Side-chain swaps in a minibinder against an XRE family antidote protein

The binder covered a mixed surface on its target, the XRE family plasmid maintenance system antidote protein from Burkholderiaceae. The site included a largely nonpolar N-terminal loop, a helical stretch with acidic and aliphatic side chains, an arginine-bearing loop and a helical glutamate beyond it.

Target sequence: MAQMFNPPHPGAALREDILPALGLSVTEAAEQLGVSRVALSRVLNEHAAISPEMALRLEAWLGVERGGRADVWLAEQRAYDLWQARQRGVSDVQRAPLEPEHA

Starting binder sequence: GRFTFKAGIGPGIRLRIYFNLDNEDADAYVRIVKVLGKGSVINRYAPLKNLKEAMKKAELTEEEEKEVLEVVKKAREEFKKAREEYLKKKKQ

Predicted complex (target, then binder):
Amino acid sequence: MAQMFNPPHPGAALREDILPALGLSVTEAAEQLGVSRVALSRVLNEHAAISPEMALRLEAWLGVERGGRADVWLAEQRAYDLWQARQRGVSDVQRAPLEPEHA
Amino acid sequence: GRFTFKAGIGPGIRLRIYFNLDNEDADAYVRIVKVLGKGSVINRYAPLKNLKEAMKKAELTEEEEKEVLEVVKKAREEFKKAREEYLKKKKQ
């Protein structure tokens, strides 16, 4: 699959679309998800990634068949994290040799 | 550069469409969030090229699908304008 350029953090979807559609405050959503308000707030404000545990909680919360699959949340987060990492770049990496200098 | 277009259709559908300002030919993406009732939503996120499947999975009515198609048409027009301004600023 082609990767999306500059994908949004999936916390933005929760903050801007899903919580408002459910009519929930951050506090109410955190209670339903079984997490602290602070933990949820950090995800919503894009200061923390959706962890595997959070992704499972979102899945149980929204339902697998209604677009709450944990693997999808993690894929969205991974795409965001990789795009951000690519913008920063890495240094001090030596290419692993395909054929050594001496056989 | 990302261009985000946001729209609502009635009280029950939220749309967000993402475009790449740096590559006009790159895939755009859409998020559809439909309210099903008290305490329940459908959330679909997909490449815009797969919009028909995403709308079916979001359980949109035929009328809602027509409205989404109009929103997408408007979003593409607004993206074109936003990209022209974006490219002009990069030429300075």
């Amino acid at each position: 699959m082609a990767q999306m350029f500059n994908p949004p953090h999936p916390g933005a979807a929760l903050r801007e679309d899903i919580l408002p559609a459910l009519g929930l405050s951050v506090t109410e959503a955190a209670e339903q998800l079984g997490v602290s308000r602070v933990a949820l707030s950090r995800v919503l404000n894009e200061h923390a990634a959706i962890s595997p545990e959070m992704a499972l909680r979102l899945e149980a919360w929204l339902g697998v068949e209604r677009g709450g699959r944990a693997d999808v949340w993690l894929a969205e987060q991974r795409a965001y994290d990789l795009w951000q990492a690519r913008q920063r770049g890495v240094s001090d990496v030596q290419r692993a040799p395909l054929e050594p200098e001496h056989a | 550069g990302r261009f985000t277009f946001k729209a609502g259709i009635g009280p029950g559908i939220r749309l967000r469409i993402y475009f790449n300002l740096d590559n006009e030919d790159a895939d755009a993406y859409v998020r559809i969030v439909k309210v099903l009732g008290k305490g329940s939503v459908i959330n679909r996120y997909a490449p815009l090229k797969n919009l028909k499947e995403a709308m079916k999975k979001a359980e949109l009515t035929e009328e809602e699908e027509k409205e989404v198609l109009e929103v997408v048409k408007k979003a593409r027009e607004e993206f074109k304008k936003a990209r022209e301004e974006y490219l002009k600023k990069k030429k300075q």

The 92-residue binder met this surface with four strands. Its R2, Y18, N20 and Y29 lay along the target's N-terminal loop, its R16 and R31 paired with acidic side chains, and its fourth strand ran beside target E65, R66 and G67. All structures and binding effects here came from computation, not measurement. Each step made several swaps in the parent, meaning the best design up to that point.

1. R16N/N23I/V33L yielded a binder predicted to grip the target far less firmly than the parent. Binder R16 had formed salt bridges with target E16 and D17, V33 had grazed target D17, I18 and A21, and N23 had no lasting contact. The variant could not be placed reliably, so its contacts were unknown. A short, neutral asparagine cannot replace those salt bridges, which may explain the loss. The parent was kept.

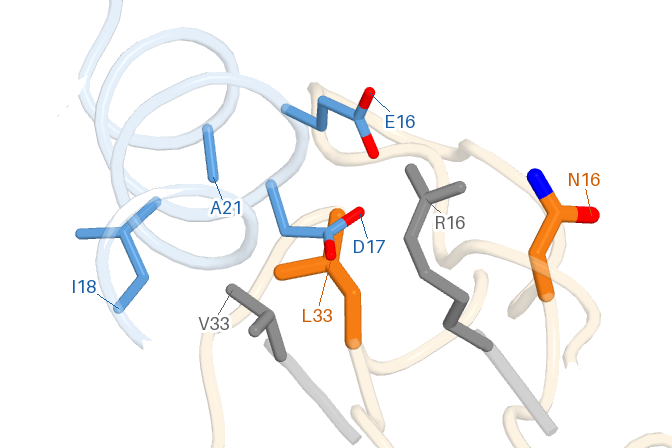
R16N and V33L overlaid on the parent's pose near target E16, D17, I18 and A21, with old side chains gray, new ones orange and target residues blue. Each close-up shows one of several predicted models, with close polar atoms joined by dashes; the text follows the consensus of the predictions, so the two can differ.

2. N20H/V33L/S40D, placed in the parent, seemed unfavorable to predicted binding. Binder H20 added a hydrogen bond to the backbone of target F5, L33 settled against target D17, I18 and A21, and D40 replaced serine's hydrogen bond to target R66 with a salt bridge. However, binder R14 lost target D17 and binder N43 lost target I18. The larger leucine may have displaced these neighbors, though its effect was not isolated. The swaps were dropped.

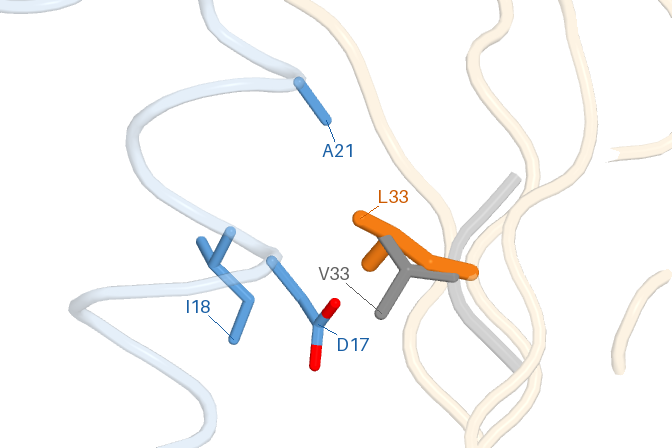
V33L beside target D17, I18 and A21.

3. Basically, R14W/Y29M/R44T pushed predicted binding sharply downward. At binder position 14, tryptophan left target D17 for P20 and A21. Binder M29 still touched target M4 but lacked tyrosine's hydrogen bond to the A2 backbone, and T44 lost arginine's hold on target E65 and R66. Giving up hydrogen bonds and two positive charges near an acidic surface probably contributed. The parent stayed.

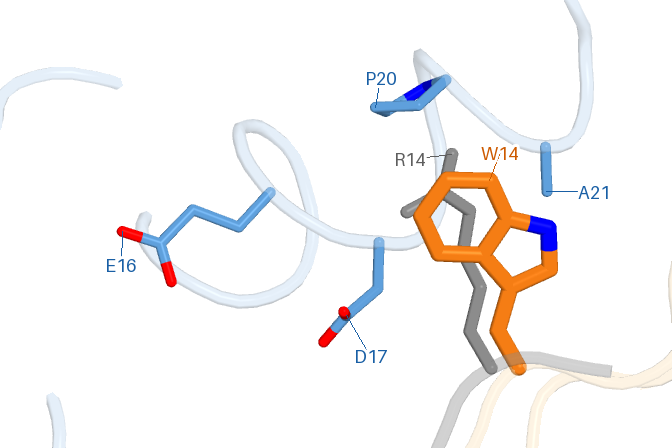
R14W with target E16, D17, P20 and A21.

4. L36D/V41L/R44Y gave a much weaker modelled grip than the parent's. Binder D36 formed a salt bridge with target R66, where leucine had rested, and L41 exchanged target A21 for I18 and L62 while keeping L22. Binder Y44 made no stable contact, and N43 lost target I18. The new ion pair, and another between binder K6 and target E16, apparently could not offset the losses, and the variant was discarded.

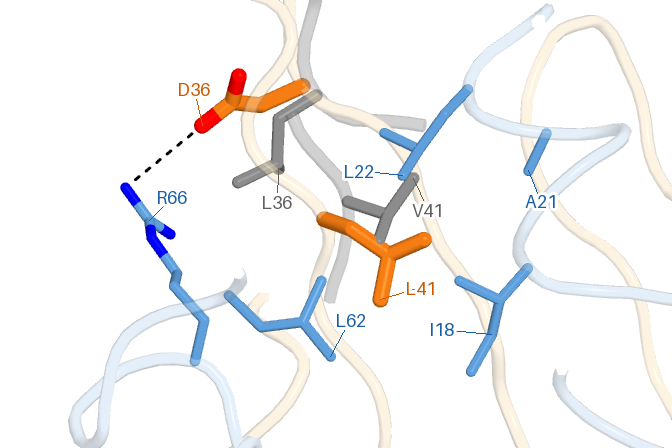
V41L and L36D among target I18, A21, L22, L62 and R66.

5. N20D/I42V/Y45F appeared favorable to computed binding. Binder Y45 had touched only target E76, whereas F45 also reached M4 and P8. Removing the hydroxyl plausibly suited the ring to these nonpolar neighbors. Binder V42 stayed against target R66, and D20 only brushed target F5 and N6. Elsewhere, binder R2 gained a hydrogen bond to target N6, while binder R14 gained one to the backbone of target E16, plus a salt bridge with D17. All three swaps entered the new parent.

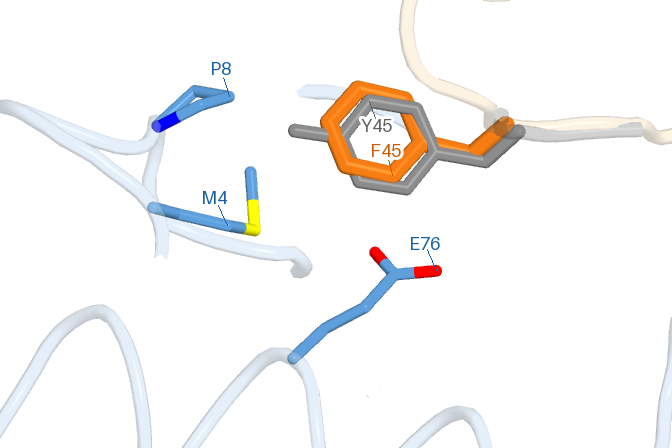
Y45F with target M4, P8 and E76.

6. Y29W/K52D/E70A moved predicted binding upward. In the parent, binder Y29 touched target M4 and hydrogen-bonded to the Q3 backbone. W29 gave up that bond but spread its larger ring over target A2 and M4, and binder Y18 regained contact with M4. Positions 52 and 70, on the binder's helices, made no regular contact before or after. Tryptophan was thus the likeliest contributor, though it was not tested alone. All three swaps were carried forward.

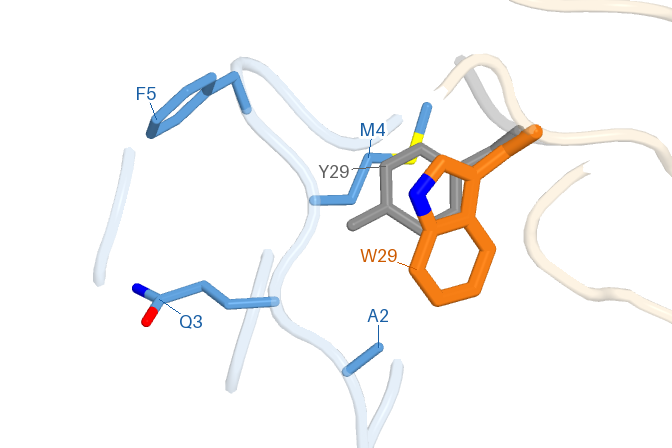
Y29W alongside target A2, Q3, M4 and F5.

7. V35Y/P47F produced a binder expected to hold the target far less tightly than the parent. Binder Y35 touched target A21 as valine had, and F47 lay against target A2 and Q3, where proline had only skimmed A2. Yet binder R14, R16 and Y18 lost their packing against target A21, E16 and M4, respectively. The bulky rings may have unsettled the existing fit, and neither was kept.

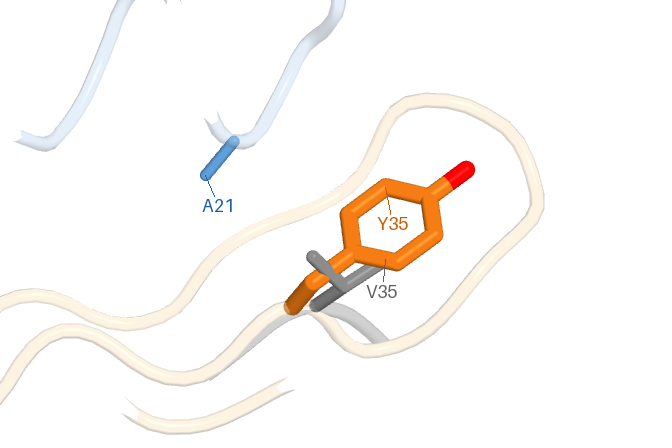
V35Y next to target A21.

8. R2W/V35L/L36K looked strongly unfavorable to predicted binding. Binder R2 had hydrogen-bonded to target N6 and leaned on P8, while V35 and L36 had met target A21 and R66. No trustworthy pose emerged for the variant. Tryptophan may have been unable to copy arginine's bonds, and lysine may have been repelled by target R66. The parent was unchanged.

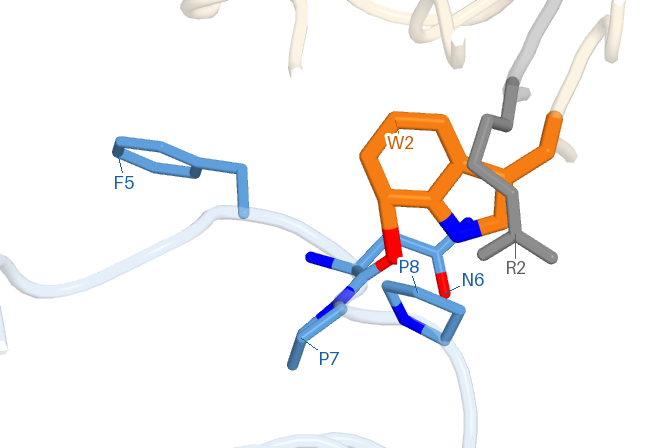
R2W near target F5, N6, P7 and P8.

9. D20L/L36D/F45P drove computed binding steeply downward. The binder shifted on the target: position 45 left target M4, P8 and E76 for G67 and V72, position 20 moved from target F5 to A2 and M4, and D36 lost target R66. Despite new contacts at the binder's N-terminus, its R14 lost the salt bridge to target D17. Proline lacks a backbone NH and suits strands poorly, so it may have distorted the fourth strand. The swaps were rejected.

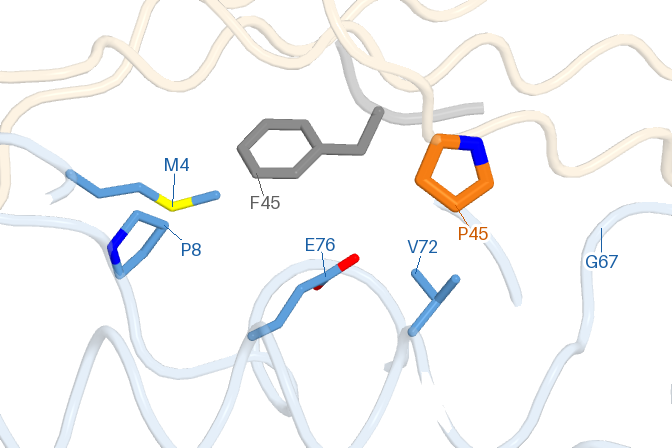
F45P with target M4, P8, G67, V72 and E76.

10. D20T/A26T/L36P yielded a far looser predicted grip than the parent's. Binder T20 stayed against target F5, but T26, in a loop, lost alanine's contact with that ring. Binder P36 scarcely reached target R66, and V41 lost target A21. Thinner packing and a proline in the third strand were both plausible causes. The parent was retained.

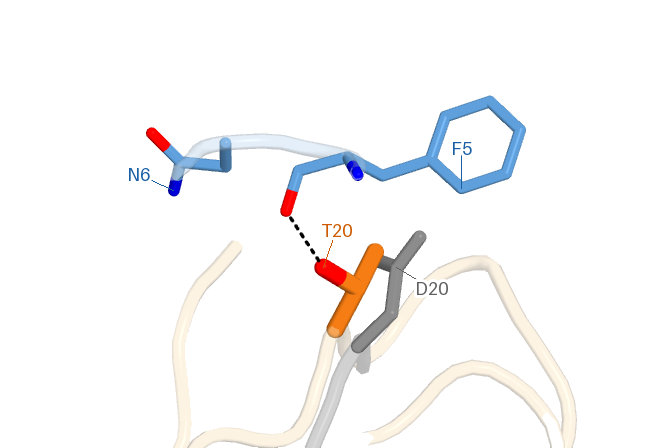
D20T beside target F5 and N6.

11. W29V/R31N/S40Y, placed in the parent, seemed highly unfavorable to modelled binding. Binder V29 touched target M4 and P8 but no longer A2. Binder N31 lost arginine's salt bridge to target E76 and only grazed A13 and D17, while Y40 lay against target R66 without serine's hydrogen bond. Bonds from binder R14 to target D17 and from binder N43 to target G67 also disappeared, suggesting a cumulative loss of polar anchors. Nothing was carried forward.

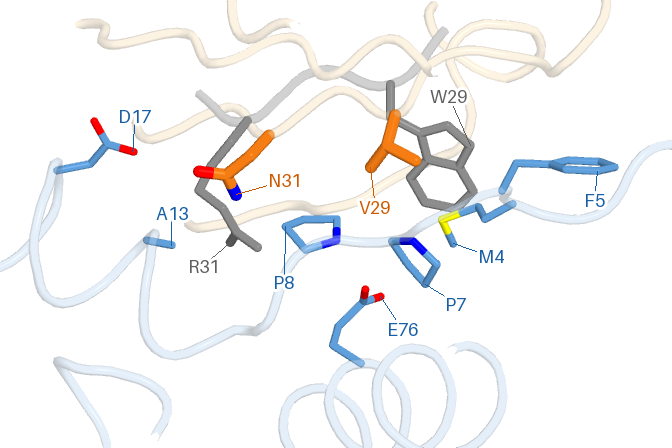
W29V and R31N with target M4, P8, A13, D17 and E76.

12. W29Y/R44Y/F45Y sent predicted binding far downward. Binder Y29 hydrogen-bonded to the backbone of target A2 and kept M4, but Y45 lost target M4 and P8. Binder Y44 this time preserved the bond to the backbone of target E65 and touched R66 and G67, while R14 lost its contacts with target E16, D17 and A21. Since two swaps reversed changes from steps 5 and 6, the result was consistent with a preference for W29 and F45. The parent stood.

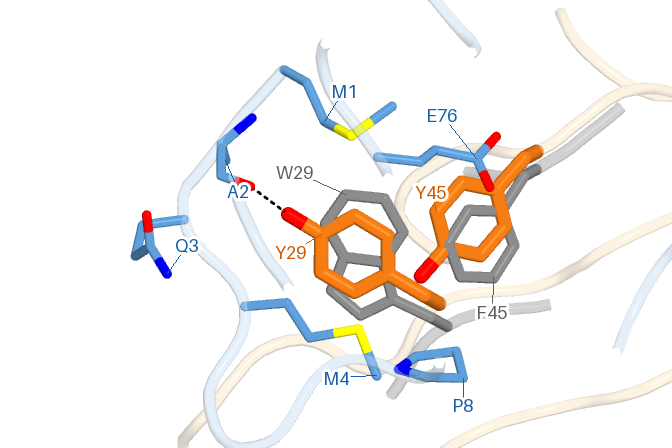
F45Y and W29Y near target A2, M4, P8 and E76.

13. S40T/N43T/R44Q made a binder computed to grip much less firmly than the parent. Binder T40 touched target R66 without a hydrogen bond. Binder T43 kept the backbone pairing with target R66 but lost asparagine's bond to G67 and contact with I18, and Q44 let go of target E65 and R66. Binder R14 again lost its contacts. Even these modest swaps apparently lacked the reach or geometry to bond with the target loop, and they were dropped.

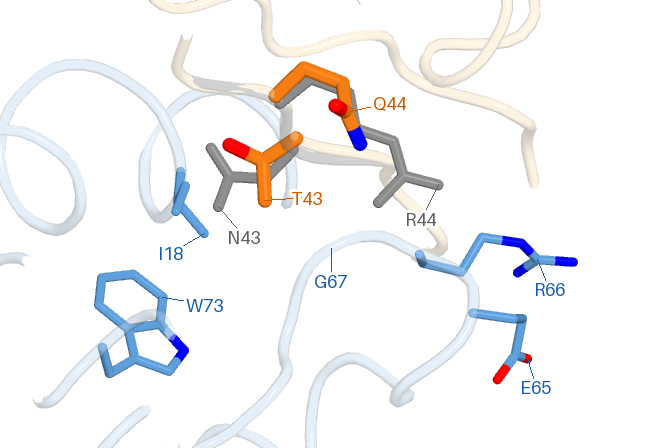
N43T and R44Q among target I18, E65, R66, G67 and W73.

14. D20V/S40Y/V41I appeared very unfavorable to predicted binding. Binder V20 kept contact with target F5, but Y40 lost the hydrogen bond to target R66 and merely brushed L22. Binder I41, like leucine in step 4, traded target A21 for I18 and L62. This part of the fourth strand may fit best with small side chains. The parent remained.

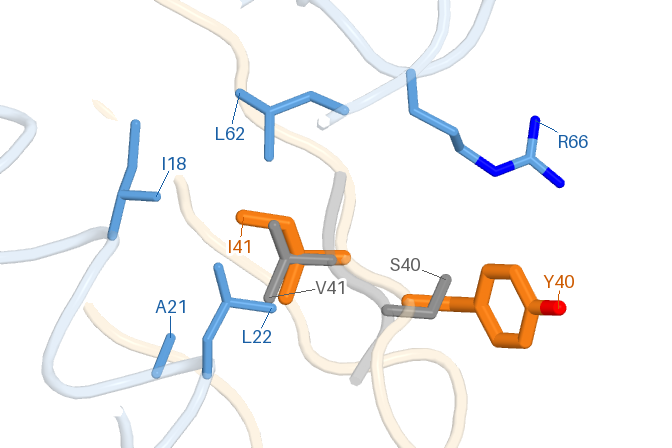
V41I and S40Y with target I18, A21, L22, L62 and R66.

15. R2M/V33K/F45Y pushed expected binding a long way down. The variant had no dependable pose, leaving only the parent's contacts as clues. Methionine's side chain could not reproduce the hydrogen bonding of binder R2 to target N6, and tyrosine restored a hydroxyl near target M4 and P8. Binder V33 had touched target D17, but any attraction lysine offered there was evidently insufficient. The swaps were discarded.

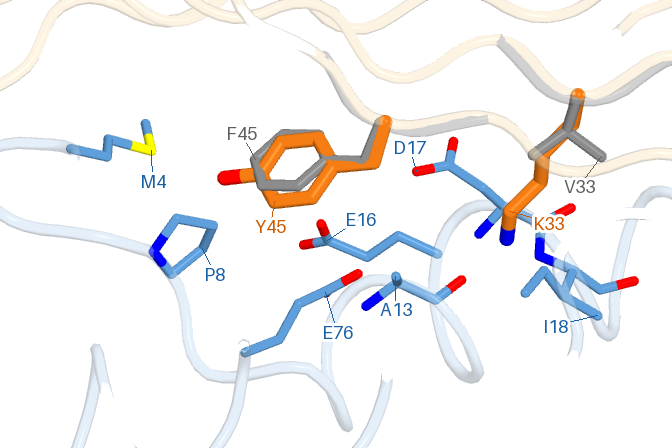
F45Y and V33K overlaid on the parent's pose near target M4, P8, D17, I18 and E76.

16. T4E/D27E, placed in the parent, seemed favorable to predicted binding. Neither binder T4, on the first strand, nor D27, in a loop, had made lasting contact, and E27 made none either. Binder E4 sat close to target E16, a pairing of like charges that would ordinarily repel. The contacts did not explain the gain. Both swaps were kept.

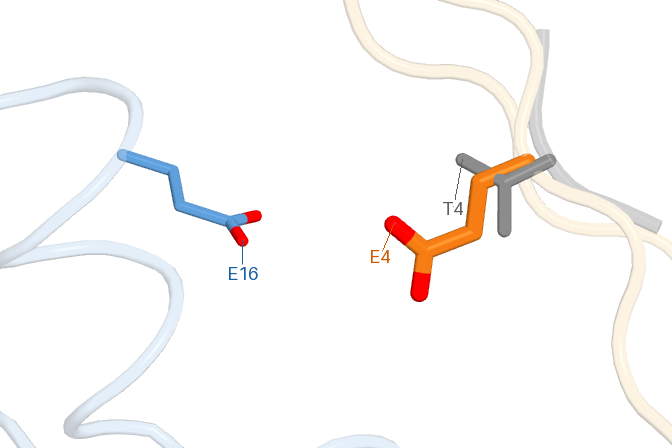
T4E near target E16.

The best design came from step 16. It carried T4E/N20D/D27E/Y29W/I42V/Y45F/K52D/E70A and was predicted to bind far better than the starting design, with a confidently modelled interface.

Final binder sequence: GRFEFKAGIGPGIRLRIYFDLDNEDAEAWVRIVKVLGKGSVVNRFAPLKNLDEAMKKAELTEEEEKEVLAVVKKAREEFKKAREEYLKKKKQ

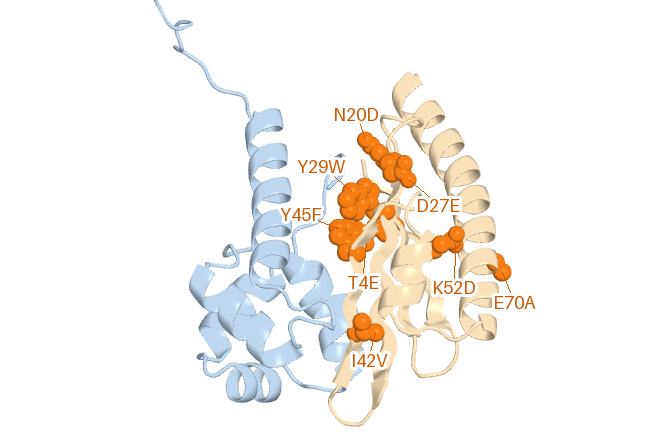
The final complex, with the target pale blue, the binder pale orange and side chains that differ from the start as orange spheres.

Against the target's N-terminal loop, the predictions favored aromatic side chains: binder Y18, W29 and F45 gathered around target M4. Nearby, binder R2 bonded to the backbone of target N6, and binder D20 and A26 met target F5. The acidic patches suited arginine, with binder R14 and R16 facing target E16 and D17, and binder R31 paired with target E76. Compact valines at binder positions 33, 35 and 41 covered target I18, A21 and L22. Along the target's E65 to G67 loop, binder S40, N43 and R44 supplied hydrogen bonds, while L36 and V42 gave nonpolar support.

Because swaps always came in groups, each preference remained an inference. Overall, the predictions argued against removing interface arginines, enlarging those three valines, replacing S40 or L36, or putting proline in a strand. They favored adding aromatic contact at the target's N-terminal loop while preserving the surrounding salt bridges and the hydrogen bonds of the binder's fourth strand.